Biochemist: Our target is a helix-turn-helix protein from Pseudoxanthomonas, possibly just one domain of it: MKATMAIRIRRARVGASLTQTQLADQLDVHRSAVPQWEREPGGTHPSVGHLSQIAVATKVAFEWLATGRGAEHAPAQPAHDARVYAANELEAGCLDALRRVPARKQTVICKLLDELTRKR

The starting binder is a nanobody: QVQLQESGGGLVQPGGSLRLSCAASGLTSSVSRMGWFRQAPGKEREFVAMIKLLTGNTDYADSVKGRFTISRDNGKNTVYLQMDSLKPEDTAVYYCAARGYGSYTEGPRTGFDSWGQGTQVTVSS

A model of the two together, with the target as the first chain:
């Protein structure tokens, strides 16, 4: 039996260690909205905008939350602030050049950069 | 309880920029939103901007949209207000504010119960 949206919402919230009240507060909804979204049968569905916010707050993939398809968790995103920090023009130029390299070859280049960092 | 310390205020020319910082300490795990309010002499305190700490969603007063940006430094419990294209009308004491969890709210700009001491921003030639 496929899990319903209500079950997926509850699973996402509990997995993020959030109470229904805490989730409602983050979404600017009445505290009763989240229990209604999690109710089976006879509950209500969140708007698409609220579903998107639930996915962000609980760190699950939007497609999984909305449809049940795909992986429950999105692939981890790197900490962009730490790695897109162009501490200087050289680092910014290297990052821009890497972005122009075909995706399959980027792995090879990153391995070379890793070798260079070992010398530090 | 949450303690809030503002910094970054000062004197700047019209069109200039300032960045305000607010460091939160104490019971910070209970904070759901942080924001900025301002008060010019003889006027009531008004909302400027806020950020929801779990989702990152922001809200801005119409008078500052497109010029001010609120952001958060993850892991330090510090919130920033980047103020660009400053005008003389932006002159005010800017207060950092925090709102906890604990109950639902009727609106996004209400329920702030922890406040800093304020930092003066003056925009003049």
């Amino acid at each position: 039996m496929k899990a319903t949206m209500a079950i997926r919402i509850r699973r996402a919230r509990v997995g993020a260690s959030l109470t229904q009240t805490q989730l409602a507060d983050q979404l600017d909804v009445h505290r009763s909205a989240v229990p209604q979204w999690e109710r089976e049968p006879g509950g209500t569905h969140p708007s698409v905008g609220h579903l998107s916010q639930i996915a962000v707050a609980t760190k699950v993939a939007f497609e999984w939350l909305a449809t049940g398809r795909g992986a429950e968790h999105a692939p981890a995103q790197p900490a962009h602030d730490a790695r897109v920090y162009a501490a200087n023009e050289l680092e910014a130029g290297c990052l821009d050049a890497l972005r122009r390299v075909p995706a399959r070859k980027q792995t090879v280049i990153c391995k070379l950069l890793d070798e260079l960092t070992r010398k530090r | 309880q949450v303690q809030l310390q503002e910094s970054g205020g000062g004197l700047v020319q019209p069109g200039g920029s300032l960045r305000l910082s607010c460091a939160a300490s104490g019971l910070t795990s209970s904070v759901s939103r942080m924001g900025w309010f301002r008060q010019a002499p003889g006027k009531e305190r008004e909302f400027v901007a806020m950020i929801k700490l779990l989702t990152g969603n922001t809200d801005y007063a119409d008078s500052v949209k497109g010029r001010f940006t609120i952001s958060r430094d993850n892991g330090k419990n510090t919130v920033y207000l980047q103020m660009d294209s400053l005008k003389p009308e932006d002159t005010a004491v800017y207060y950092c504010a925090a709102r906890g969890y604990g109950s639902y709210t009727e609106g996004p700009r209400t329920g702030f119960d922890s406040w800093g001491q304020g930092t003066q921003v003056t925009v003049s030639s």

How does it sit on the target?

Structural biologist: It has no reliable pose. All structures and outcomes here are computed predictions, with no measurement behind them. Numbering runs sequentially along each chain, without an antibody scheme.

Biochemist: Is mutating the binder's CDR3 Tyr104 to Trp predicted to improve on the start?

Structural biologist: No, they are roughly equal. The larger ring leaves the pose unsettled, and the start remains the current lead.

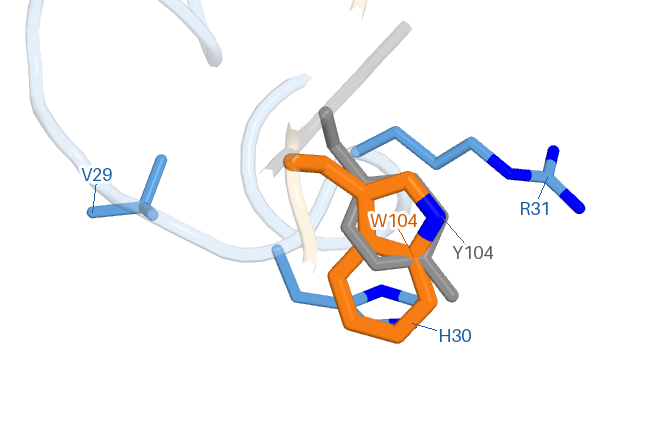
Tyr104 to Trp, with the old side chain gray, the new one orange, and target Val29, His30 and Arg31 blue. Throughout, dashed lines are the polar contacts of just the one model drawn; the text follows the consensus of the predictions, so the two can differ.

Biochemist: Would Ser32 to Thr in CDR1, Leu54 to Ile and Asn57 to Arg in CDR2, and Pro108 to Val in CDR3 together compromise binding?

Structural biologist: Yes, that is the prediction. With neither design reliably placed, contacts cannot say why.

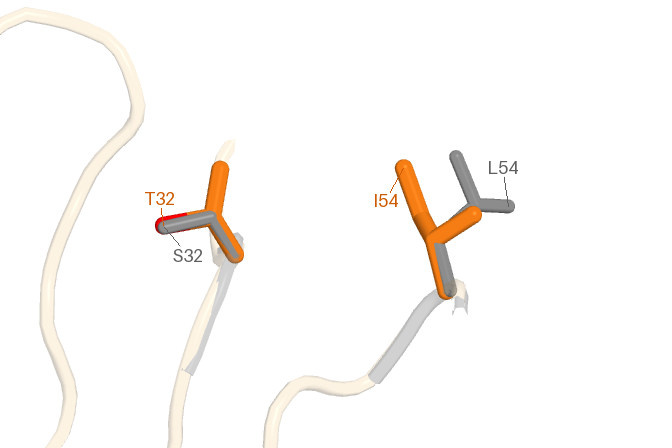
Leu54 to Ile and Ser32 to Thr, with the old binder laid onto the new pose.

Biochemist: How does Thr55 to Val, in CDR2, alter the interaction?

Structural biologist: The predicted interaction is enhanced, making this the current lead. A pose emerges, with Val55 against target Gln53 and Ala57 and its backbone hydrogen-bonded to target Gln26. Exchanging a hydroxyl for a methyl may help the loop settle in this design.

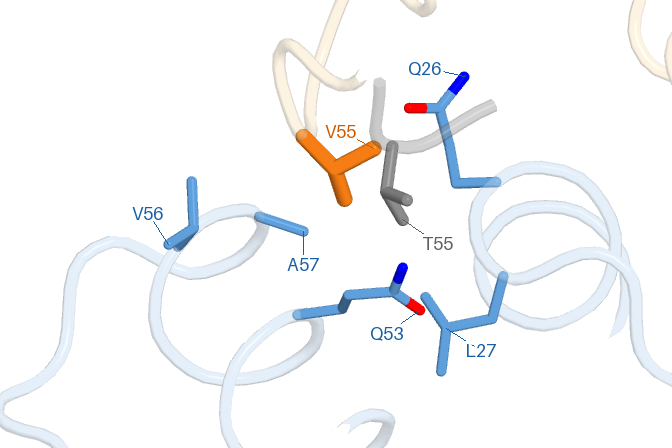
Thr55 to Val beside target Gln26, Gln53 and Ala57.

Biochemist: CDR1's Arg33 forms salt bridges with target Asp25 and Asp28 and hydrogen-bonds to Asp25's backbone. Is Arg33 to Glu an expected improvement?

Structural biologist: No, a large step backward. The pose becomes uncertain, probably because glutamate repels the two aspartates that arginine attracts.

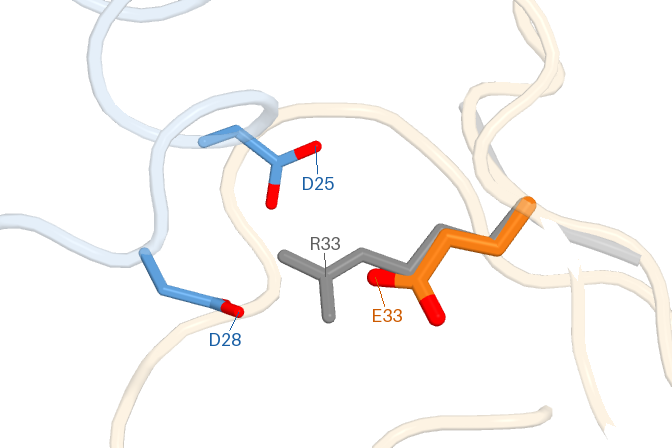
Arg33 to Glu laid onto the earlier pose, with target Asp25 and Asp28.

Biochemist: In CDR2, Lys52 pairs with target Asp28, lies against Gln26 and hydrogen-bonds to its backbone, while Leu53 grazes Gln26. Would Lys52 to Phe with Leu53 to Thr loosen the hold?

Structural biologist: Unlikely; the modelled hold tightens, and both are kept. Phe52 rests against target Gln26 and Asp28, while binder Thr53 and Tyr101 gain hydrogen bonds to Gln26. Together these may outweigh the lost salt bridge.

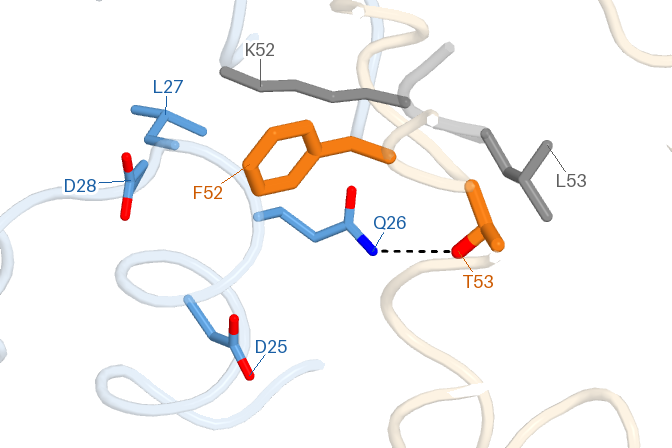
Lys52 to Phe and Leu53 to Thr beside target Gln26 and Asp28.

Biochemist: Binder Ser32 hydrogen-bonds to target Asp25 and, through its backbone, Gln26; CDR3's Gly100 brushes Asp25. What do Ser32 to Leu and Gly100 to Asp do?

Structural biologist: They greatly diminish the predicted interaction. Leu32 meets target Gln22, Asp25 and Gln26 but retains only the backbone bond, and Asp100 finds no steady partner. Binder Thr53 and Tyr101 lose their bonds to Gln26. Removing a hydroxyl and adding an acid near Asp25 could both hurt.

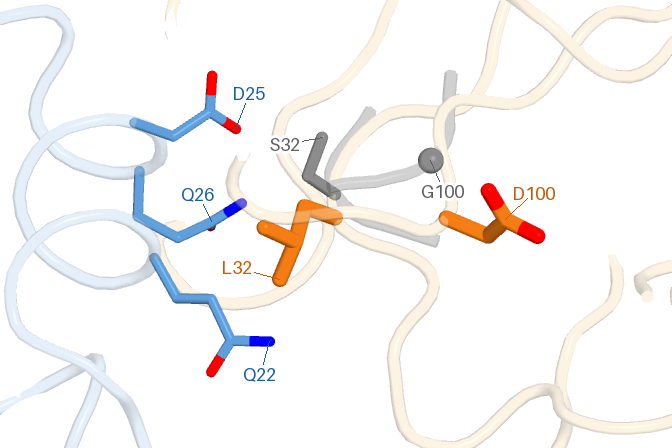
Ser32 to Leu and Gly100 to Asp, with target Gln22, Asp25 and Gln26.

Biochemist: Binder Leu54 nestles against target Leu18, Gln26 and Ala57, its backbone bonded to Gln26; Asn57 skims target Gln53. Is Leu54 to Ile with Asn57 to Arg predicted to beat the current lead?

Structural biologist: No, it is a step backward. Ile54 loses Leu18, Arg57 makes only glancing contacts, and binder Thr53 loses its bond to Gln26. Isoleucine's earlier branching may fit less well, though the mutations are not separated.

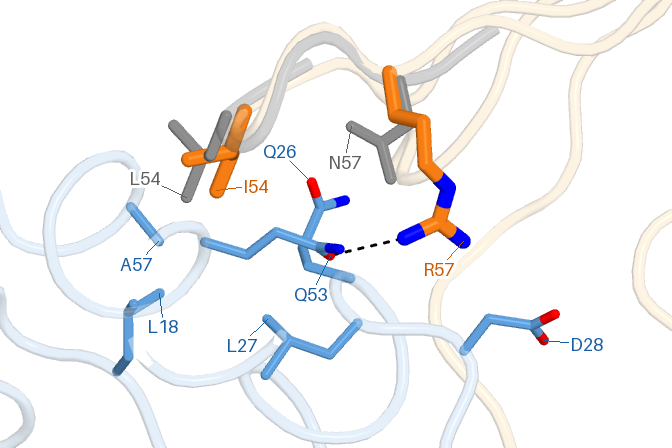
Leu54 to Ile and Asn57 to Arg, with target Leu18, Gln26, Gln53 and Ala57.

Biochemist: Binder Gly100 and Pro108 just reach target Asp25 and Asp28, respectively. Would Gly100 to Ser with Pro108 to Lys compromise the hold?

Structural biologist: Unlikely; it is expected to tighten, and both join the current lead. Ser100 still only brushes Asp25, while Lys108 lies against Asp28. A positive charge plausibly suits this acidic patch, although no new salt bridge appears.

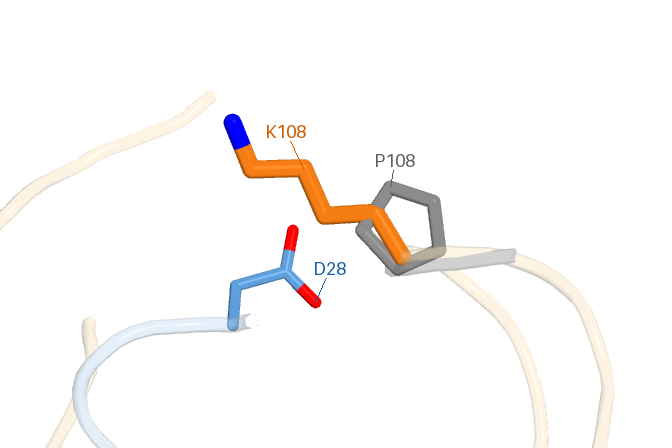
Pro108 to Lys beside target Asp28, with the old binder laid onto the new pose.

Biochemist: Binder Tyr101 covers target Gln22, Asp25 and Gln26, Ser32 and Arg33 bond to Asp25 and its neighbours, and Asn57 skims Gln53. How do Ser32 to Glu, Arg33 to His, Asn57 to Ser and Tyr101 to Leu alter the interaction?

Structural biologist: Predicted binding falls sharply, leaving no dependable pose. Losing arginine's charge while adding an acid near the aspartates is a likely contributor.

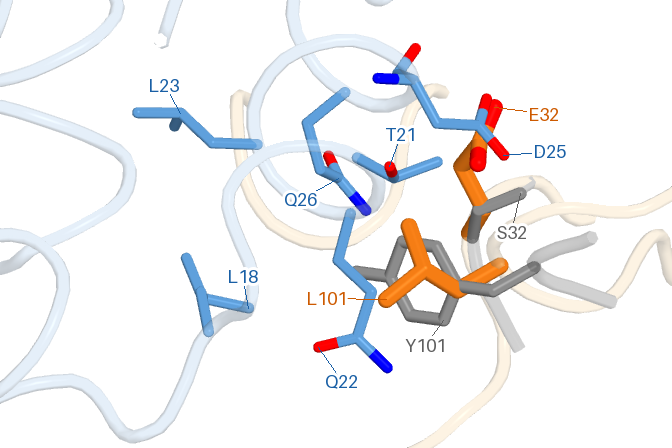
Tyr101 to Leu and Ser32 to Glu laid onto the earlier pose, with target Gln22, Asp25 and Gln26.

Biochemist: Binder Thr53 and Leu54 both bond to target Gln26, and Leu54 also contacts Leu18 and Ala57. Is Thr53 to His with Leu54 to Asp a predicted improvement?

Structural biologist: No, a major setback, and the binder cannot be placed reliably. Aspartate probably suits that nonpolar patch poorly, and histidine may crowd Gln26.

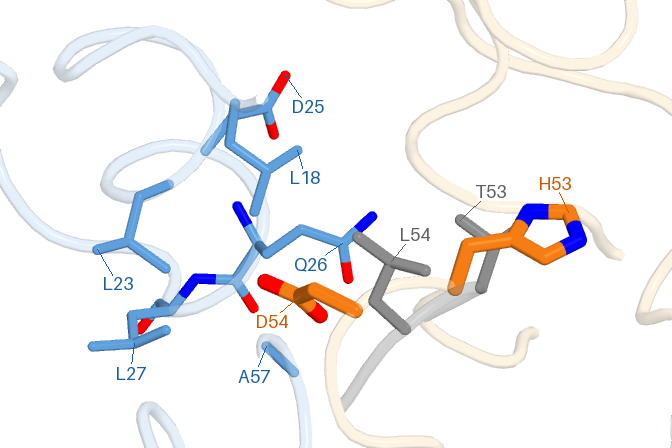
Leu54 to Asp and Thr53 to His laid onto the earlier pose, with target Leu18, Gln26 and Ala57.

Biochemist: CDR1's Val31 grazes target Gln26, and Tyr104 grazes target Arg31. Would Val31 to Ile with Tyr104 to Trp weaken the hold?

Structural biologist: Unlikely; the computed hold stays about the same, so neither is kept. Ile31 remains peripheral, and Trp104 has no steady contact.

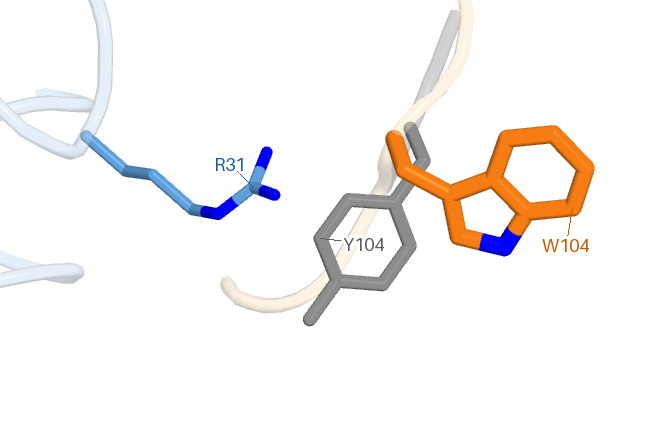
Tyr104 to Trp, with target Arg31.

Biochemist: And how does Val31 to Ile fare with Asn57 to Thr, where the old residues skim target Gln26 and Gln53?

Structural biologist: The predicted interaction is essentially unaltered. Both replacements make the same faint contacts, so presumably little is gained or lost.

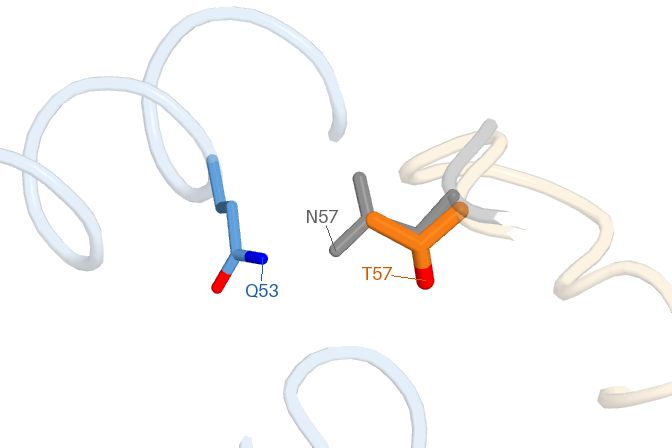
Asn57 to Thr, with target Gln53.

Biochemist: Is Tyr104 to Trp alone, at that light contact with target Arg31, expected to improve the current lead?

Structural biologist: No, it is roughly equal. Tryptophan finds no lasting partner, and tyrosine apparently has little to lose.

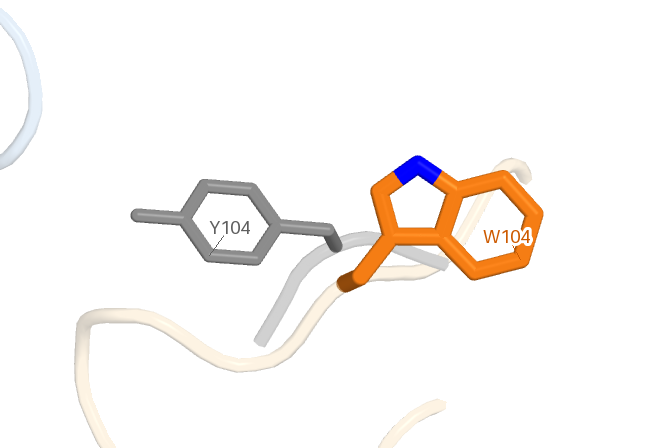
Tyr104 to Trp, with the old binder laid onto the new pose.

Biochemist: Binder Ser32 bonds to target Asp25 and Gln26, and CDR3's Gly102 brushes Asp25. Would Ser32 to Asn with Gly102 to Phe compromise the hold?

Structural biologist: Yes, the predicted loss is severe, and no clear pose remains. A bulky ring replacing glycine might crowd the interface or reshape the loop, but this pair alone cannot assign blame.

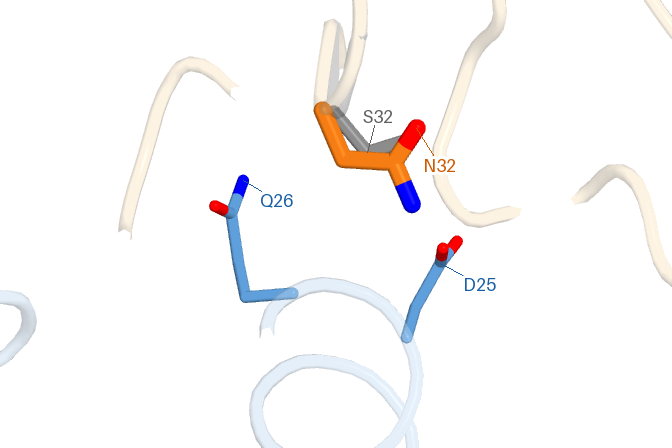
Ser32 to Asn laid onto the earlier pose, with target Asp25 and Gln26.

Biochemist: Binder Phe52 rests on target Gln26 and Asp28; Tyr101 covers Gln22, Asp25 and Gln26, hydrogen-bonding to the last. What do Phe52 to Leu and Tyr101 to Gln do?

Structural biologist: The modelled interaction is greatly diminished. Leu52 meets target Leu27 and Asp28, and Gln101 keeps only Gln22. CDR3 gains contacts elsewhere, including a salt bridge from Arg99 to target Asp25, but binder Ser32 and Val55 lose their backbone bonds and Leu54 leaves target Leu18. The rings may brace the loops around Gln26.

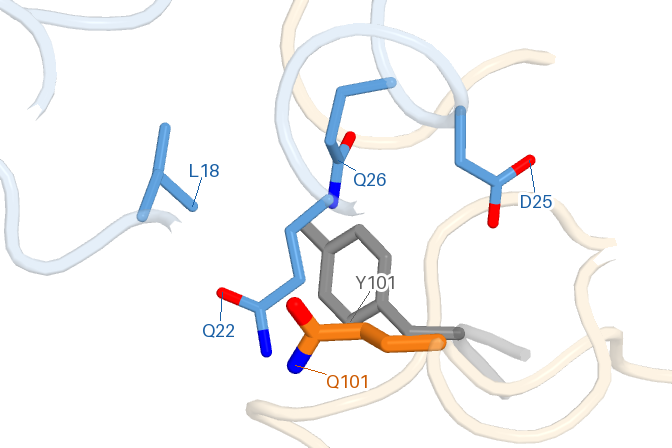
Tyr101 to Gln, with target Leu18, Gln22, Asp25 and Gln26.

Biochemist: With Val31 grazing target Gln26 and Ser32 bonded to Asp25 and Gln26, is Val31 to Ile plus Ser32 to Asn a predicted improvement?

Structural biologist: No, about equal. Asn32 preserves both bonds. Binder Tyr101 loses contacts, perhaps offset by Arg99 pairing with target Asp25 and Tyr104 meeting target Asp28 and Val29. Since asparagine is tolerated here, Gly102 to Phe looks the likelier cause of the earlier loss.

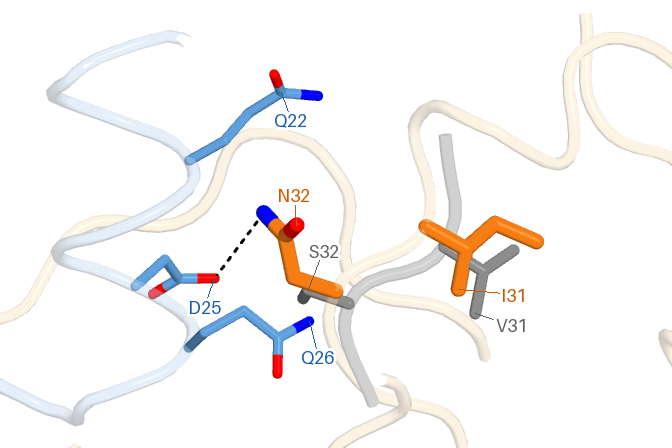
Ser32 to Asn and Val31 to Ile, with target Gln22, Asp25 and Gln26.

Biochemist: Binder Val55 contacts target Gln26 and Gln53, while Asn57, Gly102 and Tyr104 skim target Gln53, Asp25 and Arg31, respectively. Would Val55 to Thr, Asn57 to Thr, Gly102 to Ser and Tyr104 to Trp loosen the hold?

Structural biologist: Unlikely; it is predicted to tighten, and this becomes the current lead. Trp104 now lies against target Arg31, and binder Arg99 forms a salt bridge with Asp25. Thr55 keeps its packing and backbone bond with Gln26, Thr57 stays marginal, and Ser102 has no steady contact. An indole can pair well with arginine, but tryptophan alone is neutral, so the gain may depend on the combination.

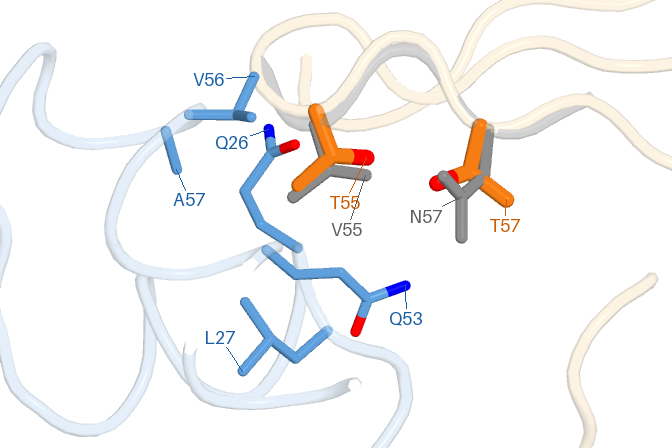
Val55 to Thr and Asn57 to Thr, with target Gln26, Gln53 and Ala57.

Biochemist: Binder Phe52 and Thr55 both lean on target Gln26, and Phe52 on Asp28 too. How do Phe52 to Val and Thr55 to Val alter the interaction?

Structural biologist: Predicted binding drops steeply. The pose shifts: Val52 retains only Asp28, Val55 trades Gln26 for target Leu27 and Gln53, and Trp104 picks up target Thr21 and Asp25. Since earlier leads accommodate Val55, the missing ring is the likelier cause.

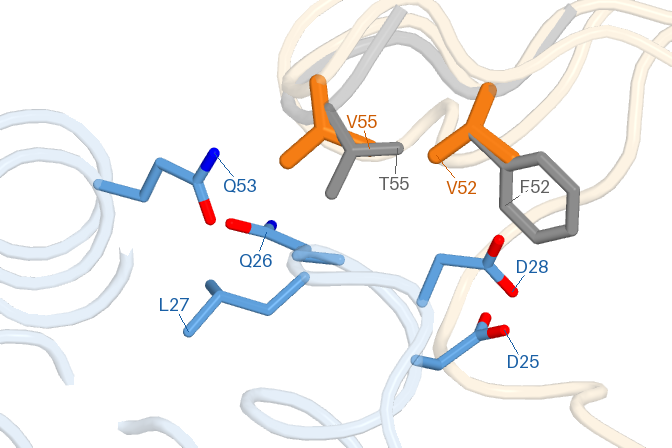
Thr55 to Val and Phe52 to Val near target Gln26, Leu27, Asp28 and Gln53, with the old binder laid onto the new pose.

Biochemist: Which design is best overall?

Structural biologist: The current lead: QVQLQESGGGLVQPGGSLRLSCAASGLTSSVSRMGWFRQAPGKEREFVAMIFTLTGTTDYADSVKGRFTISRDNGKNTVYLQMDSLKPEDTAVYYCAARSYSSWTEGKRTGFDSWGQGTQVTVSS

It carries Lys52 to Phe, Leu53 to Thr, Asn57 to Thr, Gly100 to Ser, Gly102 to Ser, Tyr104 to Trp and Pro108 to Lys, with position 55 back to threonine. It is predicted to bind far better than the start, through a confidently modelled interface.

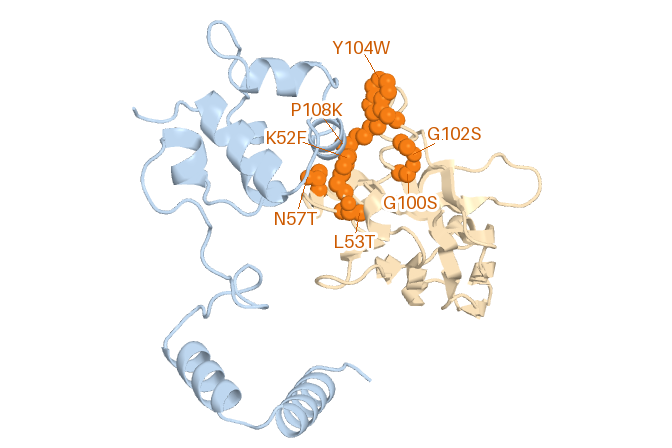
The final complex, with the target pale blue, the binder pale orange, and side chains differing from the start as orange spheres.

Biochemist: So what does this target want from a binder?

Structural biologist: The predictions favor surrounding the target's helical Gln26 with hydrogen bonds, from binder Thr53 and Tyr101 and the backbone at 32, 54 and 55. They favor aromatic rings at 52 and 101, and leucine at 54 to reach target Leu18 and Ala57. Target Asp25 and Asp28 suit positive partners, most clearly Arg33, joined by Arg99 and Lys108, plus a small hydrogen-bond donor at 32. Binder position 55 accepts valine or threonine depending on context, and Trp104 can meet target Arg31 in combination with other mutations.

The predictions disfavor an acid at binder position 33. Judging only from combined mutations, they also argue against acids at 32, 54 or 100, bulk at 102, and giving up the rings at 52 and 101.